Engineer: The target is an mRNA interferase from Bacteroidota, possibly just one domain of it, and the binder is a 67-residue minibinder.

Target sequence: MVTKPFEIYLANLNQKKGHEVGKTRPVVVVHSQLIEGLLTTSMICPITTQLSSATLLRVHIPFQDAATTGLSGPSDVIVDQIRSIDNQRLIKKLGELPSAQAEQLQKNLQTILAV

Starting design: SDEEELREILELFSRFDASDDPDERKRLARELVRRGLRLARTTSDGDILIAALHMHLVMRDYGEANA

This is the structural model for those sequences.
Amino acid sequence: MVTKPFEIYLANLNQKKGHEVGKTRPVVVVHSQLIEGLLTTSMICPITTQLSSATLLRVHIPFQDAATTGLSGPSDVIVDQIRSIDNQRLIKKLGELPSAQAEQLQKNLQTILAV
Amino acid sequence: SDEEELREILELFSRFDASDDPDERKRLARELVRRGLRLARTTSDGDILIAALHMHLVMRDYGEANA
């Protein structure tokens, strides 16, 4: 599966060893073309509707962008839960992160990693 | 330069991917974890950061699964 940077997907985030009833959650795919095609995984940040005021660890997605994002309400990207998942866990594209939020996500990642 | 370090990381990954020796794979994965994270933490280039972090996370997951 080929994904573009900062797309929003519905993804299965169950534990690899788990056999729980499938949990599906929106995620932001964070991708670099510098390694395009090299890996069978995607780097993702989960999205939650449980909003927080923690600006470094969260990127807020307002509901007014729903036509672009495909999300059902105001949401946060959980930046510090970035992880790699197998591409087979990506279920369907919901939309895209608007450019302002994508830029903010990248800045937040740089800040968190530098500390 | 950051581009040179990324290229070296990708060459190291190519060796990891091609190796059938479990001890060599574990050694290469540990090096990739260390170098990927270091590059991700120090670079100012966003595309390089994302590539290095992605490599770091993949190799970290490999190391945990094979610990």

How does the binder sit?

Analyst: Every structure and outcome here is a computed estimate, and none has been measured. The binder's third helix makes most of the contacts. Its Gly46, Asp47 and His54 hydrogen-bond to the target's Gln106, Ser32 and Thr41, respectively, while its Ile50, Leu53 and Leu57 gather around the target's Met43. From the first helix, Leu6 meets the target's Leu34, and Phe13 meets its Leu38 and Leu39. From the second, Arg41 reaches the target's Leu113.

Engineer: Do A40Q and A51T together reduce binding to the target?

Analyst: Yes, the predicted loss is large. The binder's Ala40, in the second helix, grazes the target's Leu113, and Ala51, in the third, rests against the target's Ile35. The variant has no reliable modelled placement. Either larger side chain might crowd its surroundings, but their effects can't be separated.

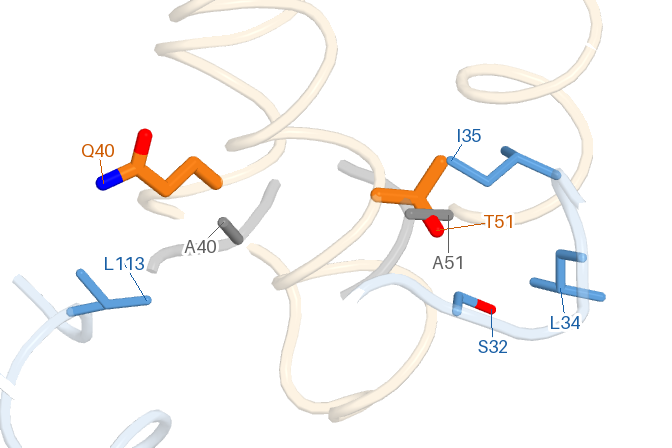
A40Q and A51T near the target's Ser32, Leu34, Ile35 and Leu113, with old side chains gray, new ones orange and target residues blue. In every panel, a dashed line is a polar contact in that particular model; a bond that most other predictions lack is treated as absent in the text.

Engineer: Would the L10F variant outcompete the starting design?

Analyst: Yes, it is predicted to. In the binder's first helix, Leu10 only brushes the target's Leu34, Ile35 and Leu38, whereas Phe10 lies firmly against them. The broad ring probably fills this hydrophobic patch better. The binder's Met55 also takes over from Ala51 against the target's Ile35. This variant becomes the parent sequence, on which further mutations are made.

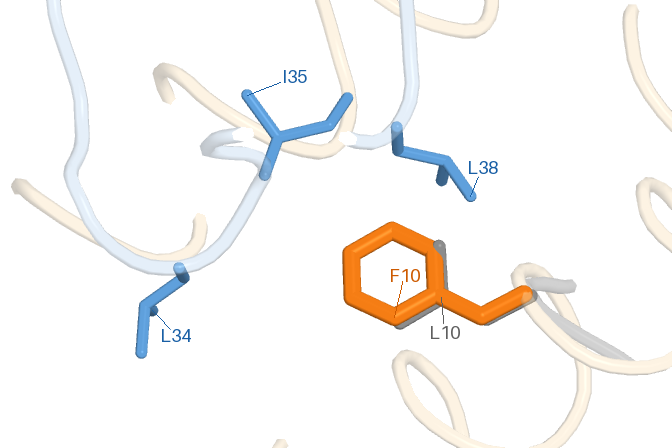
L10F beside the target's Leu34, Ile35 and Leu38.

Engineer: How would A40I with L57I change the binder's engagement with the target?

Analyst: It weakens predicted engagement greatly. Ile40 gains contact and a backbone hydrogen bond with the target's Gln110. In the third helix, Ile57 keeps leucine's contacts with the target's Met43, Ile82 and Arg83 and adds Ser84. However, the binder's Arg41 loses its hold on the target's Leu113, and its Ile48 leaves the target's Leu34. That rearrangement may be the cost, though neither mutation can be singled out.

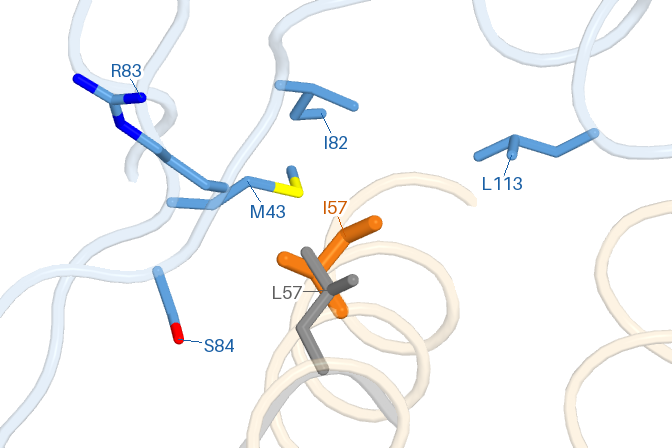
L57I with the target's Met43, Ile82, Arg83, Ser84 and Leu113.

Engineer: Does D47E reduce binding?

Analyst: No, predicted binding holds about level. Like Asp47, Glu47 touches the target's Leu34 and bonds through its backbone to Ser32. The longer side chain adds hydrogen bonds to the target's Ser32 and the backbone of Gln33, but these bring no clear advantage, so the parent sequence keeps aspartate.

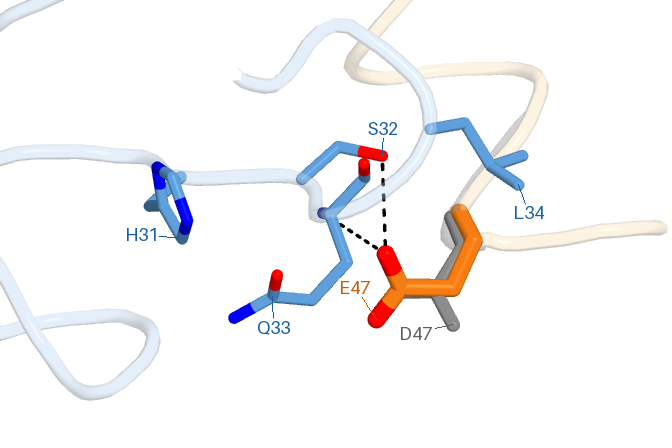
D47E beside the target's His31, Ser32, Gln33 and Leu34.

Engineer: Would F10Y outcompete the parent sequence?

Analyst: No, it is expected to lose badly. Phe10 sits against the target's Leu34, Ile35 and Leu38, but with tyrosine the complex can't be modelled with confidence. The added hydroxyl may lack room or a polar partner in that greasy patch.

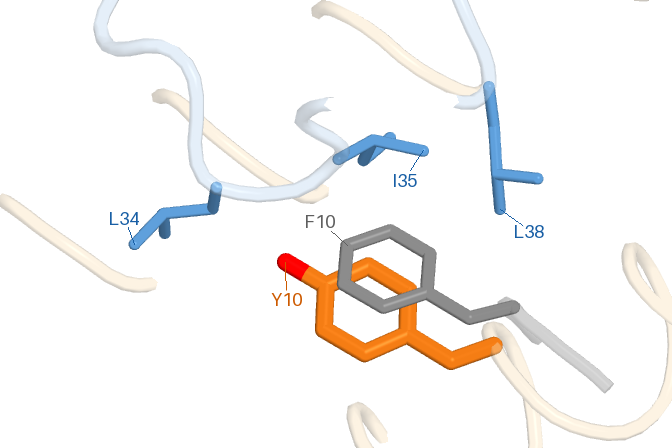
F10Y near the target's Leu34, Ile35 and Leu38.

Engineer: What would D47S do to engagement?

Analyst: It weakens it sharply in the prediction. Asp47's contacts with the target's Ser32 and Leu34 give way to an uncertain binding arrangement. Serine is polar but shorter and uncharged, so polarity alone seems insufficient here.

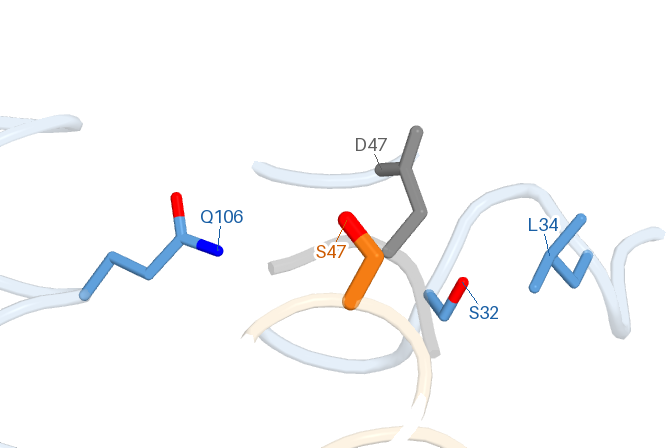
D47S with the target's Ser32, Leu34 and Gln106.

Engineer: Does D47A reduce binding?

Analyst: Yes, predicted binding falls steeply, again without a dependable placement. Alanine suits helices and retains the backbone that bonds to the target's Ser32, so the missing carboxylate is a likely cause. An acid near the start of a helix can stabilize it, so the effect could lie partly within the binder.

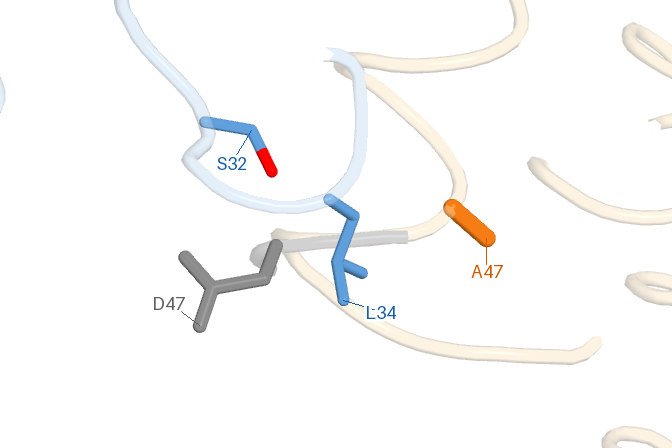
D47A laid onto the earlier design's pose, beside the target's Ser32 and Leu34.

Engineer: Would R41M beat the parent sequence for the target?

Analyst: No, it would plausibly lose, as its predicted binding is weaker. The binder's Arg41 both leans on the target's Leu113 and hydrogen-bonds to its backbone. Methionine keeps the nonpolar contact but has no side-chain donor, which suggests the bond is worth having.

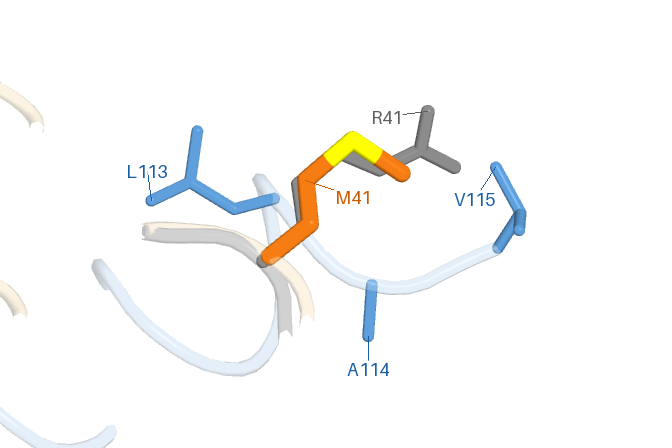
R41M near the target's Leu113, Ala114 and Val115.

Engineer: How would A51R change engagement?

Analyst: It weakens modelled engagement severely. In the parent sequence, Ala51 lies just within reach of the target's Ser32, Leu34 and Ile35. With arginine, no trustworthy complex emerges. There is probably too little room for a long, charged side chain.

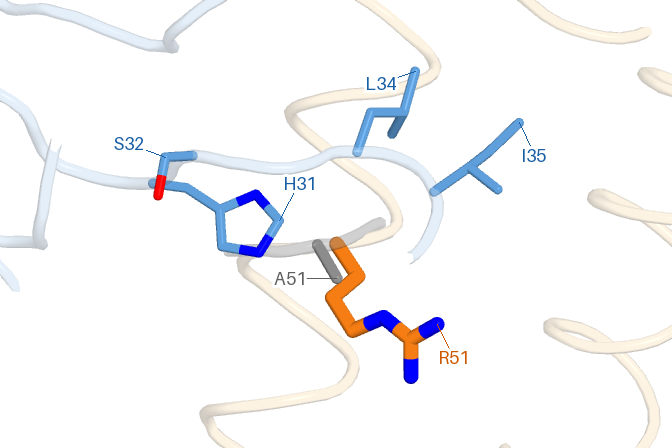
A51R near the target's His31, Ser32, Leu34 and Ile35.

Engineer: Does R41E reduce binding?

Analyst: Yes, by a large predicted margin, and the binder's position becomes uncertain. Glutamate can't replace arginine as a donor to the backbone of the target's Leu113. It also brings negative charge close to the end of the target chain, which may be why it fares worse than methionine.

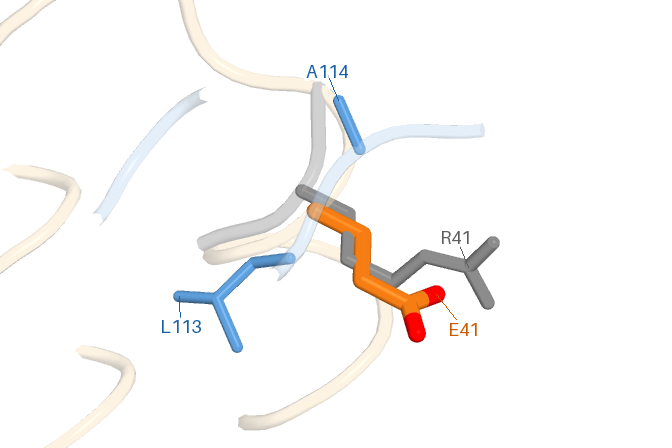
R41E beside the target's Leu113 and Ala114.

Engineer: Would D47G outcompete the parent sequence?

Analyst: No, it is predicted to fall far behind. Gly47 keeps the backbone hydrogen bond to the target's Ser32 but loses the contact with Leu34. Glycine can also loosen a helix. As with serine and alanine, the acidic side chain appears to be missed.

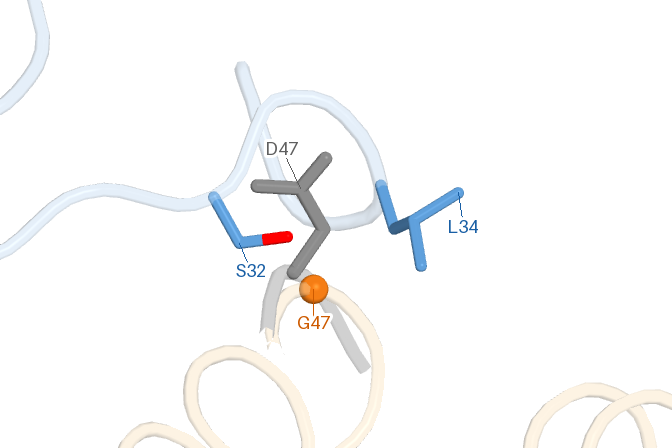
D47G beside the target's Ser32 and Leu34.

Engineer: How would L57V affect engagement?

Analyst: It is expected to weaken it greatly. Val57 still meets the target's Met43, Ile82 and Arg83 and adds Ser84, while the binder's Arg60 and Asp61 gain hydrogen bonds to the target's backbone. But the binder's Ile48 and Leu49 lose the target's Leu34 and Leu113, respectively. Valine, like the isoleucine tried here, branches close to the backbone, which may shift the helix unfavorably.

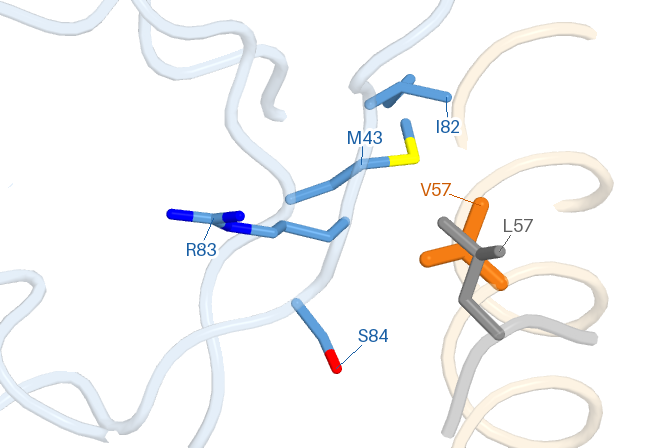
L57V with the target's Met43, Ile82, Arg83 and Ser84.

Engineer: Does I50Y reduce binding?

Analyst: No, it increases predicted binding. In the third helix, Ile50 contacts the target's Val30, His31, Ser32 and Met43. Tyr50 keeps Val30 and Met43 and trades the others for Phe6, Gln106 and Leu109. The longer side chain seems to fill this site better, even though the binder's Ile48 slips off the target's Leu34. The parent sequence now carries L10F and I50Y.

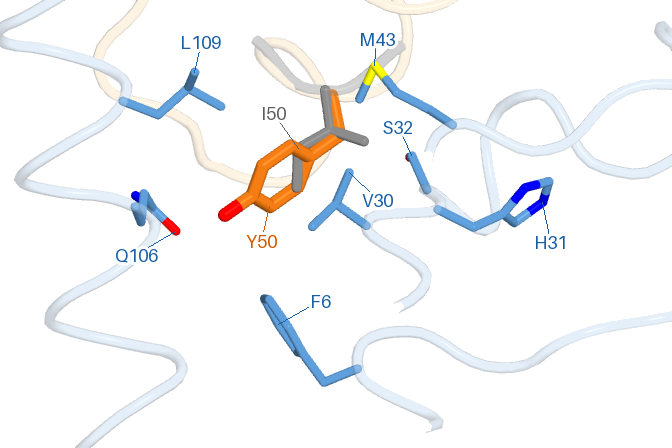
I50Y among the target's Phe6, Val30, His31, Ser32, Met43, Gln106 and Leu109.

Engineer: Would F10I with L53I outcompete the parent sequence?

Analyst: Plausibly not; they look evenly matched in the prediction. Ile10 keeps the target's Ile35 and Leu38 but loses Leu34. Ile53, in the third helix, keeps the target's Met43 and Leu113 but loses Leu109. The target's Ser32 now bonds to the binder's His54 instead of Asp47, and the binder's Ala51 regains the target's Ile35. Gains may offset losses, and neither mutation is kept.

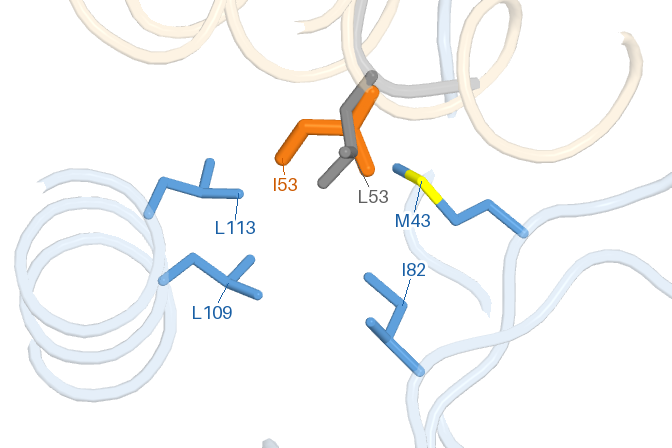
L53I with the target's Met43, Ile82, Leu109 and Leu113.

Engineer: How would D47E with Y50R change engagement?

Analyst: It strengthens predicted engagement. Glu47 again adds hydrogen bonds to the target's Ser32 and the backbone of Gln33. Arg50 gives up the target's Leu109 but keeps Phe6, Val30 and Met43, and it hydrogen-bonds to Gln106 and the backbone of Val30. Arginine's long stem and polar tip seem suited to this mixed site. D47E alone was neutral in an earlier parent sequence, which points toward Arg50, although the pair may cooperate. Both are carried forward.

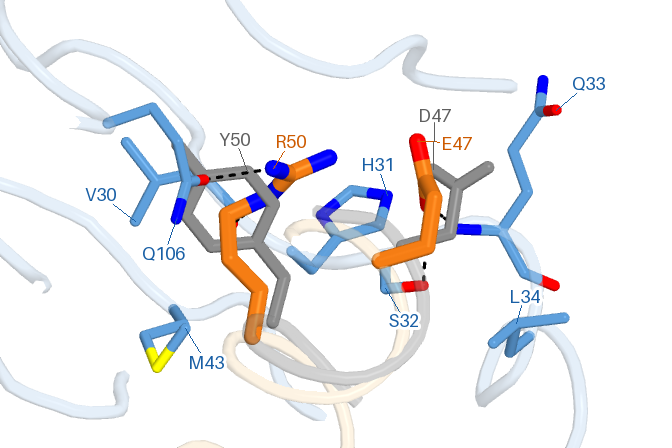
Y50R and D47E with the target's Val30, His31, Ser32, Gln33, Leu34, Met43 and Gln106.

Engineer: Does R50S reduce binding?

Analyst: Yes, the computed drop is large. Ser50 touches the target's Ser32 and still bonds to Gln106, as the binder's Gly46 now does too. But arginine's contacts with the target's Phe6, Val30 and Met43 vanish, along with the bond to Val30's backbone. Serine is probably too short to fill the site.

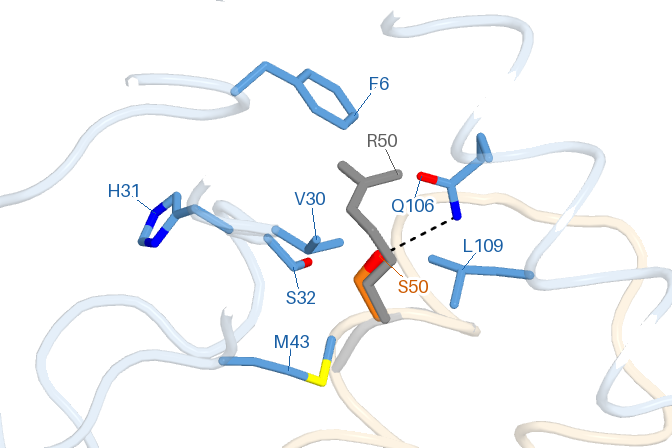
R50S among the target's Phe6, Val30, His31, Ser32, Met43, Gln106 and Leu109.

Engineer: Would F10M with R50Y outcompete the parent sequence?

Analyst: No, it is predicted to lose. Met10 retains the target's Ile35 and Leu38 but not Leu34. Tyr50 recovers the target's Leu109 but gives up arginine's hydrogen bonds to Val30 and Gln106. The binder's Ala51 also replaces Met55 against the target's Ile35. Either mutation could account for the decline.

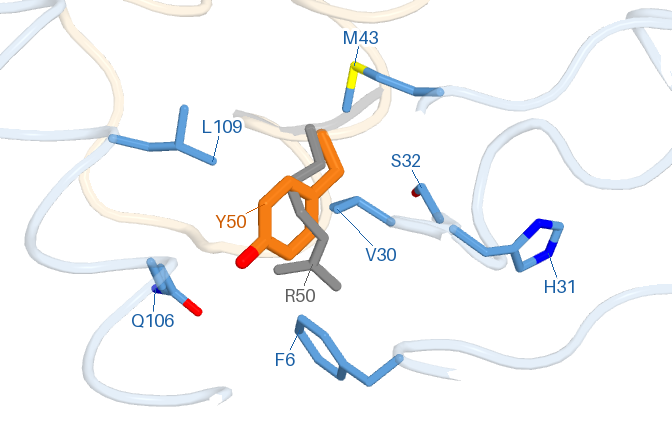
R50Y among the target's Phe6, Val30, His31, Ser32, Met43, Gln106 and Leu109.

Engineer: How would A40F with E47H change engagement?

Analyst: It weakens predicted engagement greatly. Phe40 presses on the target's Leu113, which alanine only skimmed, while the binder's Arg41 and Leu49 lose their nonpolar contact with it. His47 keeps the target's Leu34 and the backbone bond to Ser32, but loses glutamate's additional bonds to Ser32 and Gln33. Crowding by the ring, loss of the acid, or both could be responsible.

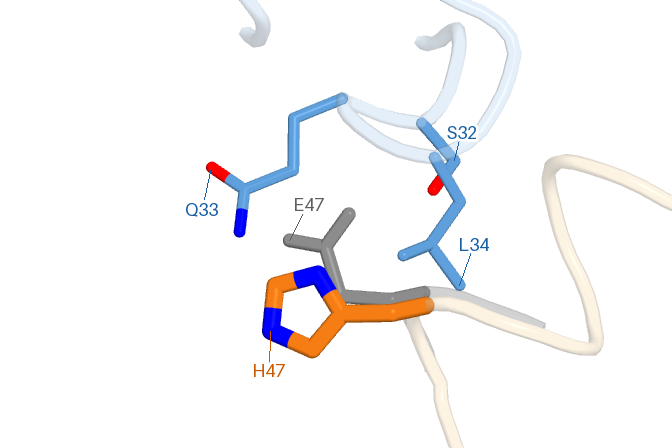
E47H beside the target's Ser32, Gln33 and Leu34.

Engineer: Which design comes out best overall?

Analyst: The one carrying L10F, D47E and I50R. It is predicted to bind far better than the starting design, with a confidently modelled interface.

Final sequence: SDEEELREIFELFSRFDASDDPDERKRLARELVRRGLRLARTTSDGEILRAALHMHLVMRDYGEANA

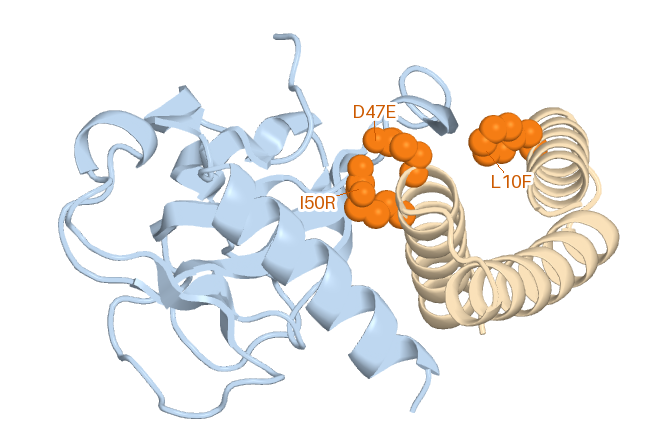
The whole final complex, with the target pale blue, the binder pale orange and the side chains that differ from the start as orange spheres.

Engineer: So what does this target want from a binder?

Analyst: The predictions favor nonpolar cover for the target's Leu34, Ile35, Leu38 and Leu39, supplied by the binder's Leu6, Phe10, Phe13, Met55 and Val58. Position 10 suits phenylalanine, though isoleucine holds level when paired with L53I. Around the target's Met43, they favor a long side chain at binder position 50, ideally arginine alongside Glu47, and leucine at 57. They also favor an acid at 47, beside the target's Ser32, and arginine at 41, bonding to the backbone of the target's Leu113. The binder's Leu49, Leu53 and His54 complete the interface, though none is tested alone.

The predictions argue against tyrosine at binder position 10, methionine or glutamate at 41, small uncharged residues at 47, serine at 50, arginine at 51 and valine at 57. Alanine remains the cautious choice at 40, since every larger replacement fares badly, although always alongside another mutation.